User: The target is a surface-adhesin E family protein from Novosphingobium sp. Its site combines greasy strand residues with loops rich in acids, so a binder has to cover hydrocarbon while accommodating negative charge. I'm starting from a helical minibinder.

Target sequence: MRIIKILAAAAVLQLCLAQPALADEPNWVRVTNSDNGESEHWIDSTSLKRKGDLVSYRERAEINDSDTDWASVIAFSQINCKTSMVHPVQLNITYTNGKSETVDNPDPEDWNAIEPDSVGSDIRDYVCKS

Starting binder: MSEEEEREIIRRFIVEIAKEAANELKREADENGFDEEEKKRVKKIIEQIILAARLLKSSSDEISAEFIDEYIPFLLLLLFYLSFQ

The predicted pose of the binder on its target:
Amino acid sequence: MRIIKILAAAAVLQLCLAQPALADEPNWVRVTNSDNGESEHWIDSTSLKRKGDLVSYRERAEINDSDTDWASVIAFSQINCKTSMVHPVQLNITYTNGKSETVDNPDPEDWNAIEPDSVGSDIRDYVCKS
Amino acid sequence: MSEEEEREIIRRFIVEIAKEAANELKREADENGFDEEEKKRVKKIIEQIILAARLLKSSSDEISAEFIDEYIPFLLLLLFYLSFQ
Repeated sequence: MRIIKILAAAAVLQLCLAQPALADEPNWVRVTNSDNGESEHWIDSTSLKRKGDLVSYRERAEINDSDTDWASVIAFSQINCKTSMVHPVQLNITYTNGKSETVDNPDPEDWNAIEPDSVGSDIRDYVCKS
Repeated sequence: MSEEEEREIIRRFIVEIAKEAANELKREADENGFDEEEKKRVKKIIEQIILAARLLKSSSDEISAEFIDEYIPFLLLLLFYLSFQ
């Protein structure tokens, strides 16, 4: 009996992991661009998760800069709206040759100040409003 | 101390140096700011370091490749951070 219940639970977990991606569609909102116009910054408005002062969200940077191999980045990030600090959790980098990689932040204490009048401050203003 | 234990100590030391260098650069940017030309130069240097690390990794044994994998994430996150300044 216990083996059958364990196998049934494992099968349900595998079905949950195999769910089609149609359940969640992003809604990319363009929030700002860099001062030199070489990057555009978007936030997935459906990804905003609020817990006290913390907001977790997905962001996308589209990069048009001939001096870098980066074409775009999708990042999962957190902002502390009280302290004005940001923590990038995970990056998915797409390079100009079409290859991509995922990078997890190895430092859970990597919180960075958000500079005034910056791309970061525009993102903070968007995710921290209301 | 075994050779394996010695390599683990060196690996942790490299990771801590990379973390401290990234934090120092972030602190300097927070306190003094970087103009756009300074940011471009710093980003280019970091990109060259990452390129060199990846080329070295492709020609390295498994243990040396693990050292390179330990510090590349800090450099990639630093590049991402500089995009927000």

Model: All the structures and binding effects here come from prediction, not laboratory measurement. Each candidate makes replacements in the binder and is compared with the best design so far.

User: p.Leu77Phe: good idea or bad idea for binding?

Model: Good idea; predicted affinity rises. In the binder's third helix, Leu77 packs against target Pro88, Leu91 and Asn105. Phenylalanine keeps those and adds Val89, Gln90, Val103, Asp104 and Pro106, so its broad ring probably fills this surface better. This becomes the best design so far.

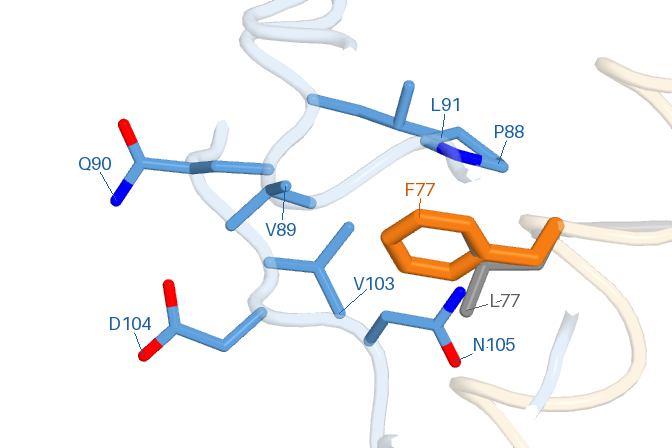
Binder p.Leu77Phe near target Pro88, Leu91 and Asn105, with the old side chain gray, the new one orange and target residues blue. These views use one predicted model apiece and draw its polar contacts as dashes; the description keeps to bonds found in a majority of the models.

User: If we introduced p.Asp30Asn, should we expect the binder to improve?

Model: No, expect no meaningful change. Asp30, in the first helix, sits near the like charge of target Glu115. Asparagine removes that charge but only grazes Ala113 and Glu115, suggesting the repulsion costs little. Asp30 stays.

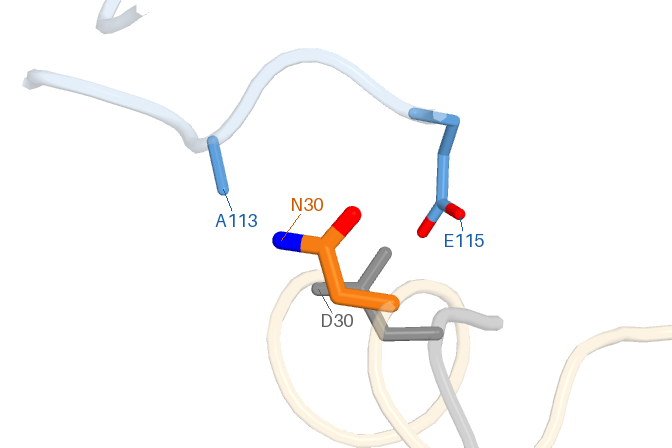
Binder p.Asp30Asn beside target Ala113 and Glu115.

User: Does combining p.Glu36Ile, p.Glu47Tyr and p.Phe77Leu sacrifice binding strength?

Model: Yes, predicted strength falls, so the set is dropped. In the second helix, neither residue at 36 holds a steady contact, while Tyr47 trades a hydrogen bond to target Thr68 for one to Asp69 and packs against both. Leu77 surrenders the ring's extra reach, a likely cause since it reverses the earlier gain.

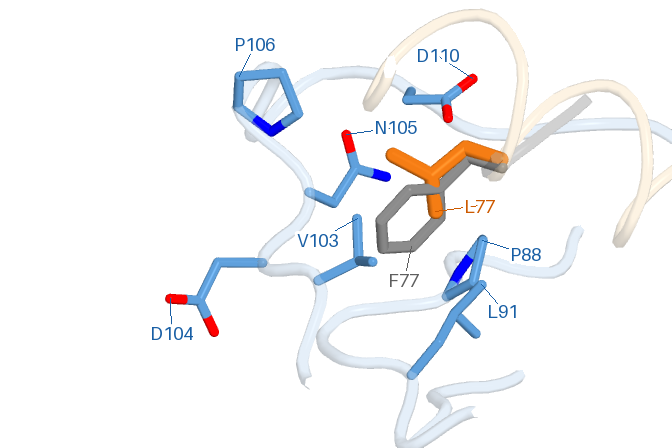
Binder p.Phe77Leu among target Pro88, Leu91, Val103 and Asn105.

User: Assess whether p.Phe77Leu with p.Phe80Val and p.Gln85Asn damages binding to the target.

Model: It does; modelled binding suffers badly, and the binder shifts position. Leu77 again covers less. In the same helix, Val80 keeps target Trp70 and Leu91 but loses Val73, Ala75 and Pro88. The terminal residue, 85, barely engages either way. Shrinking both rings plausibly undermines the hydrophobic center, and nothing is kept.

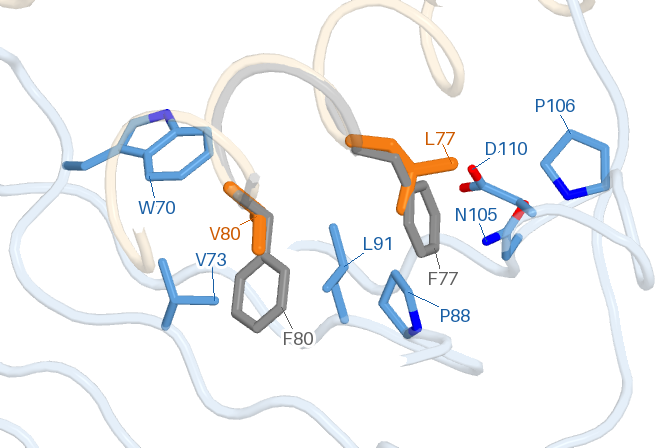
Binder p.Phe77Leu and p.Phe80Val near target Trp70, Pro88 and Leu91, with the old binder overlaid on the new pose.

User: Will p.Gln85Ser let the binder engage the target more strongly?

Model: No, about as strongly in the prediction. Gln85 only brushes target Glu115, Ser118 and Val119, and serine still brushes Glu115 and Ser118. There seems little to lose here, and glutamine remains.

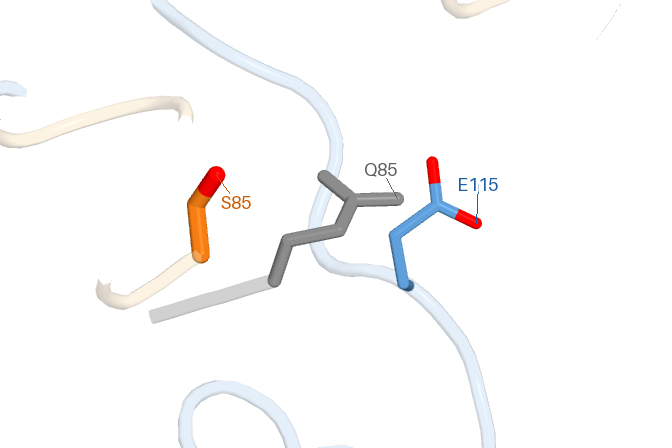
Binder p.Gln85Ser beside target Glu115.

User: Is p.Phe80Met a good or bad idea?

Model: Neither, really; computed binding holds steady. Methionine loses target Trp70 and Val73 but retains Ala75, Pro88 and Leu91. A long, flexible hydrophobic chain can apparently substitute for this ring. With no gain, Phe80 stays.

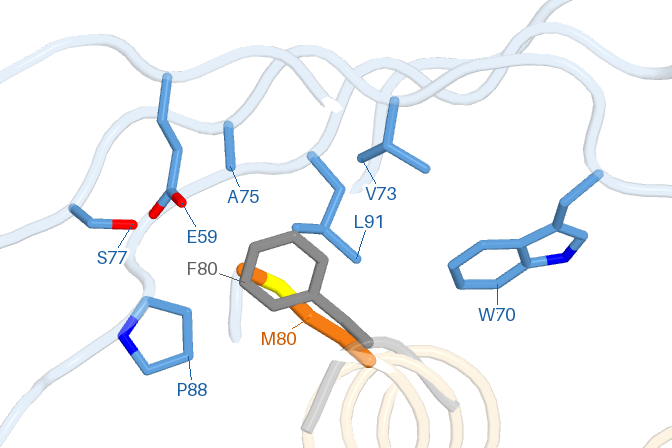
Binder p.Phe80Met among target Trp70, Val73, Ala75, Pro88 and Leu91.

User: Should we expect an improvement from p.Leu79Ile?

Model: Yes, improvement is expected, and Ile79 is carried forward. Both isomers pack from the third helix onto target Trp70, so the local contact doesn't explain the gain. Elsewhere, binder Lys40 gains a salt bridge to target Asp65, and binder Glu47 a hydrogen bond to the target's Asp69 backbone, perhaps through a subtle change in seating.

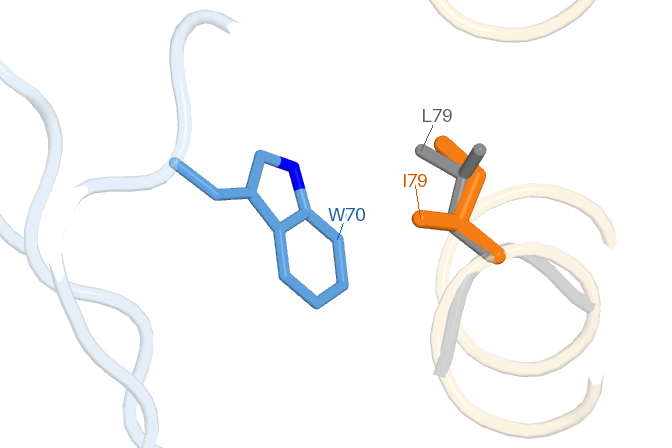
Binder p.Leu79Ile against target Trp70.

User: Does p.Phe77Thr sacrifice binding strength?

Model: Yes, a great deal of predicted strength. Small, polar threonine reaches only target Pro88 and Asn105, probably leaving the surface around Leu91 and Val103 poorly covered. Binder Lys19 also loses its salt bridge to target Asp107. A new hydrogen bond from binder Tyr81 to the target's Ala113 backbone doesn't compensate, so Phe77 stays.

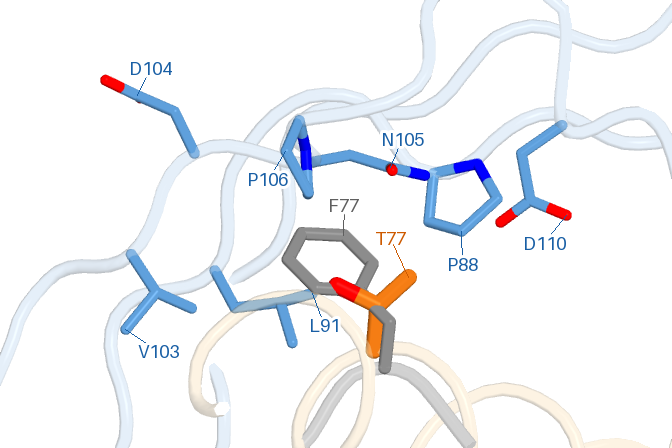
Binder p.Phe77Thr among target Pro88, Leu91, Val103 and Asn105.

User: Assess whether p.Glu47Thr, p.Phe74Met and p.Phe80Tyr together damage binding.

Model: They do; predicted binding suffers, and none is adopted. Thr47 loses the hydrogen bonds to target Thr68 and Asp69. Met74, in the third helix, only skims target Pro106, where phenylalanine packs. Tyr80 keeps the ring's contacts and adds a hydrogen bond to target Glu59. The blame can't be divided, but that added bond doesn't rescue the set.

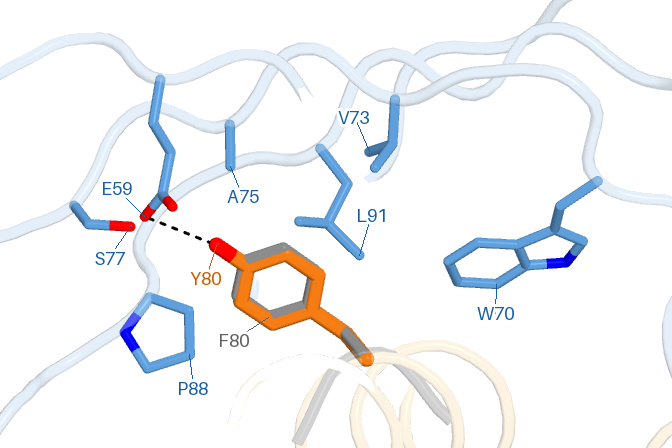
Binder p.Phe80Tyr near target Glu59, Trp70 and Leu91.

User: Will p.Lys19Glu, p.Lys40Val and p.Gln85Arg together let the binder engage more strongly?

Model: No, less strongly in the model, so the best design so far stands. Glu19, in the first helix, gives up the salt bridge to target Asp107. Val40, in the second, gives up those to Glu38, Asp65 and Asp67. Arg85 pairs with target Glu115 and bonds to the Ala113 backbone, but losing the lysines facing acidic loops probably outweighs that.

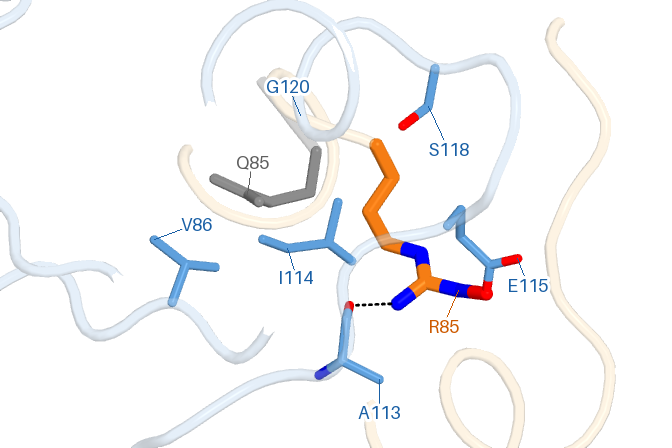
Binder p.Gln85Arg near target Ala113 and Glu115.

User: What about p.Asn23Tyr, p.Phe77Ile and p.Tyr81Arg: good idea or bad?

Model: Neither; predicted binding is about level, and the set isn't kept. Position 23, in the first helix, loses a glancing contact with target Asp110. Ile77 packs only against target Leu91 and Asn105, while Arg81 keeps tyrosine's packing on Asn112 and adds a hydrogen bond. Binder Lys39 also gains a salt bridge to target Glu115. These gains may offset the lost ring, but isoleucine's own effect is unresolved.

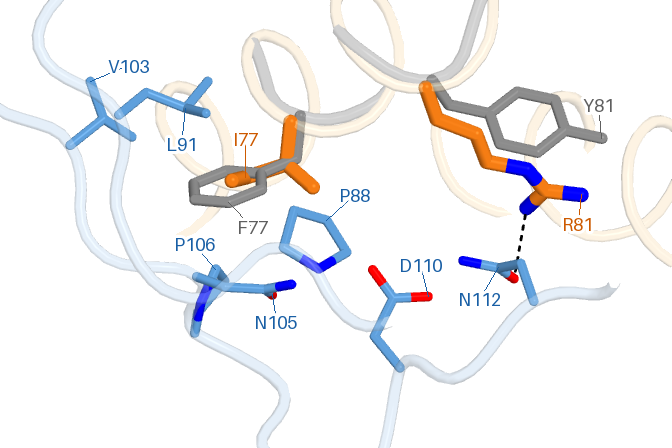
Binder p.Phe77Ile and p.Tyr81Arg near target Leu91, Asn105 and Asn112.

User: If we introduced p.Gln85Asn alone, should the binder improve?

Model: No, expect much the same binding. The shorter amide drifts toward target Asn112, Ala113 and Gly120, but its contacts are as faint as glutamine's. Gln85 stays.

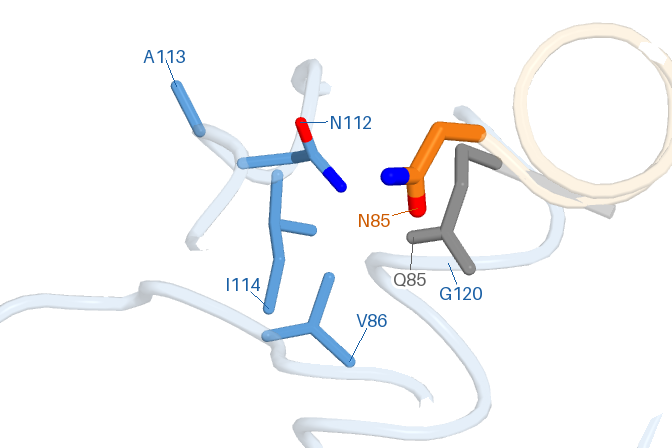
Binder p.Gln85Asn near target Asn112, Ala113 and Gly120.

User: Does p.Glu47Leu cost binding strength?

Model: No, predicted strength is preserved. Leucine still packs on target Thr68 but cannot hydrogen-bond to it or to the Asp69 backbone. It also removes a negative charge near Asp69, so loss and relief may cancel. Glu47 is retained.

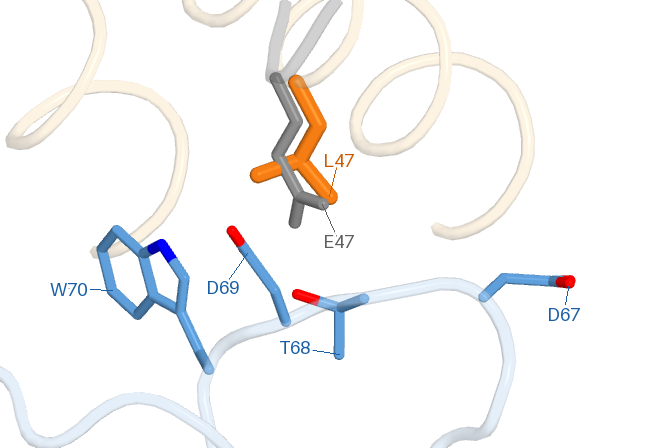
Binder p.Glu47Leu beside target Thr68 and Asp69.

User: Assess whether p.Gln85Asp damages binding.

Model: It doesn't; computed binding is stable. Like glutamine, aspartate hardly reaches target Glu115 and Ser118, which may be why its charge is tolerated. It isn't carried forward.

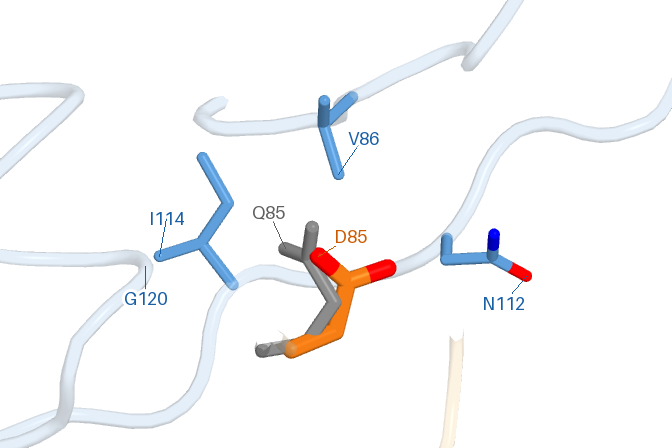
Binder p.Gln85Asp near target Asn112, Ile114 and Gly120.

User: Will p.Ile79Val make the binder engage more strongly?

Model: No, about as strongly, by prediction. Valine still packs on target Trp70, although binder Glu47 loses its bond to the target's Asp69 backbone. Valine and isoleucine both branch at the beta carbon, unlike leucine, so shape may matter more than size here. Ile79 remains.

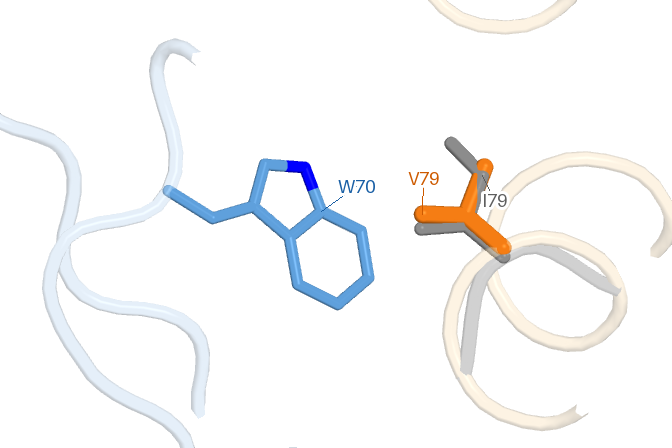
Binder p.Ile79Val against target Trp70.

User: p.Lys19His: good or bad for binding?

Model: Neither; modelled affinity holds. Histidine keeps the packing on target Asp107 and replaces the salt bridge with a hydrogen bond. A neutral polar partner seems sufficient, though Lys19 stays.

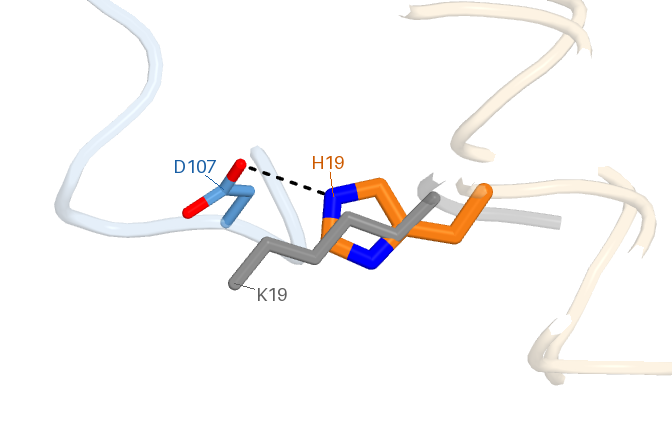
Binder p.Lys19His beside target Asp107.

User: If we introduced p.Val15Phe, p.Asp30Val and p.Gln85Asn, should we expect improvement?

Model: Yes, improvement is expected, and this becomes the best design so far. In the first helix, Phe15 packs on target Asp107, where valine has no steady contact, and Val30 replaces a like charge near target Glu115 with packing. Asn85 now rests on Glu115 too. Since Asn85 alone changes little, the first-helix replacements probably contribute, but neither is isolated.

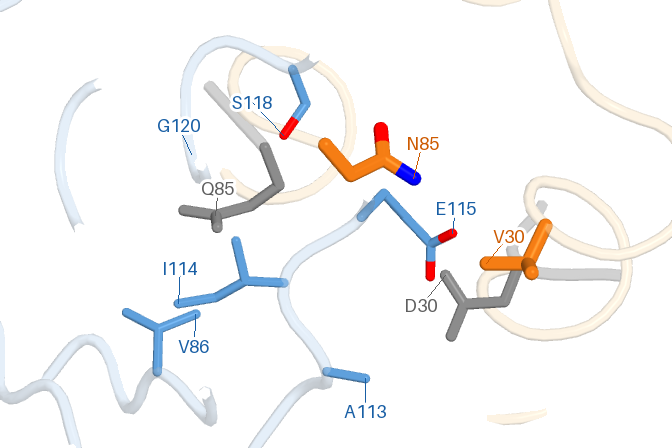
Binder p.Gln85Asn and p.Asp30Val around target Ala113, Glu115 and Ser118.

User: Do p.Phe15Leu, p.Glu36Asp and p.Asn85Ser together sacrifice strength?

Model: Yes, predicted strength drops, and they are set aside. Leu15 loses target Asp107, and Ser85 slackens the contact with Glu115. Asp36 bonds to the target's Asn36 backbone but loses packing on Asp35 while staying near its charge. Reduced packing is a plausible cause, though no single replacement can be blamed.

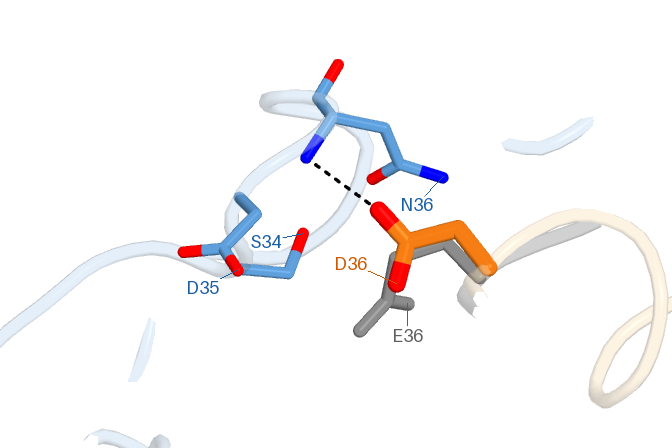
Binder p.Glu36Asp beside target Ser34, Asp35 and Asn36.

User: Assess whether p.Phe15Leu, p.Glu37Arg and p.Lys40Glu damage binding.

Model: They do; binding is predicted to suffer severely, so none is kept. Leu15 again loses target Asp107, and Arg37, in the second helix, loses a faint touch on target Asn36. Glu40 abolishes the salt bridges to target Glu38, Asp65 and Asp67 and puts a like charge near Asp65. That reversal is the likeliest reason this set fares worse than the previous one.

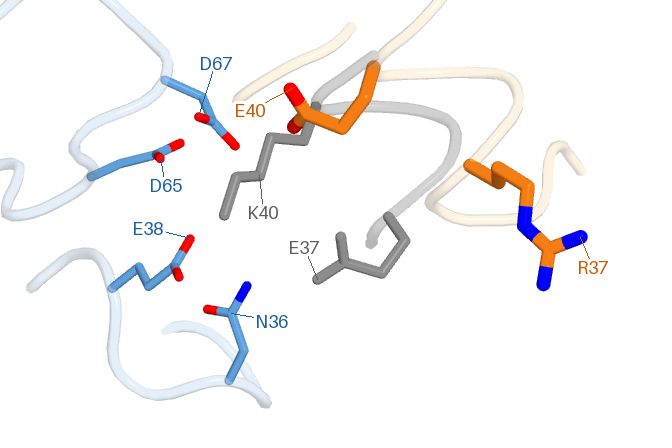
Binder p.Lys40Glu and p.Glu37Arg near target Asn36, Glu38, Asp65 and Asp67.

User: Which design is best overall?

Model: The one carrying p.Val15Phe, p.Asp30Val, p.Leu77Phe, p.Leu79Ile and p.Gln85Asn. It is predicted to bind far better than the start, with a confidently modelled interface.

Final binder: MSEEEEREIIRRFIFEIAKEAANELKREAVENGFDEEEKKRVKKIIEQIILAARLLKSSSDEISAEFIDEYIPFLLFLIFYLSFN

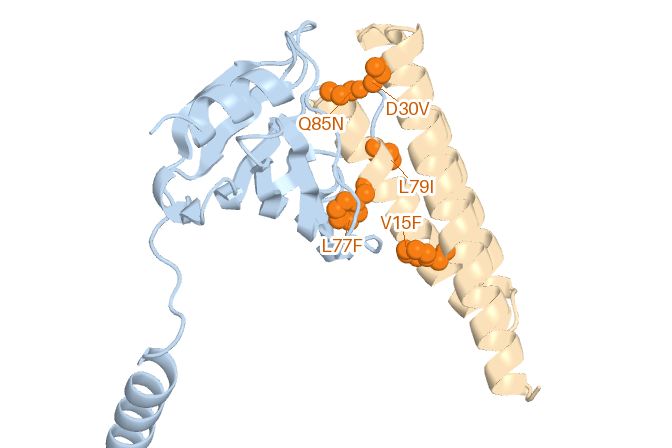
The final complex, with the target pale blue, the binder pale orange and side chains that differ from the start as orange spheres.

User: So what does this target want from a binder?

Model: The predictions favor a hydrophobic third helix against the target's strands. Binder position 77 does best with phenylalanine, covering the target from Pro88 to Pro106. Position 80 suits phenylalanine or methionine, and 79 suits isoleucine or valine against target Trp70. Binder Leu76 and Phe84 also pack here, though neither is varied.

Around that center, they favor complementing the target's acids with binder Lys40 and with lysine or histidine at 19. Binder Phe15 and Val30 appear to add useful packing, on evidence from combined replacements. Position 47 tolerates leucine, and 85 accepts several polar residues.

They disfavor a small polar residue at 77, shrinking 77 and 80 together, and sets that put glutamate at 19 or 40, facing the target's acidic loops.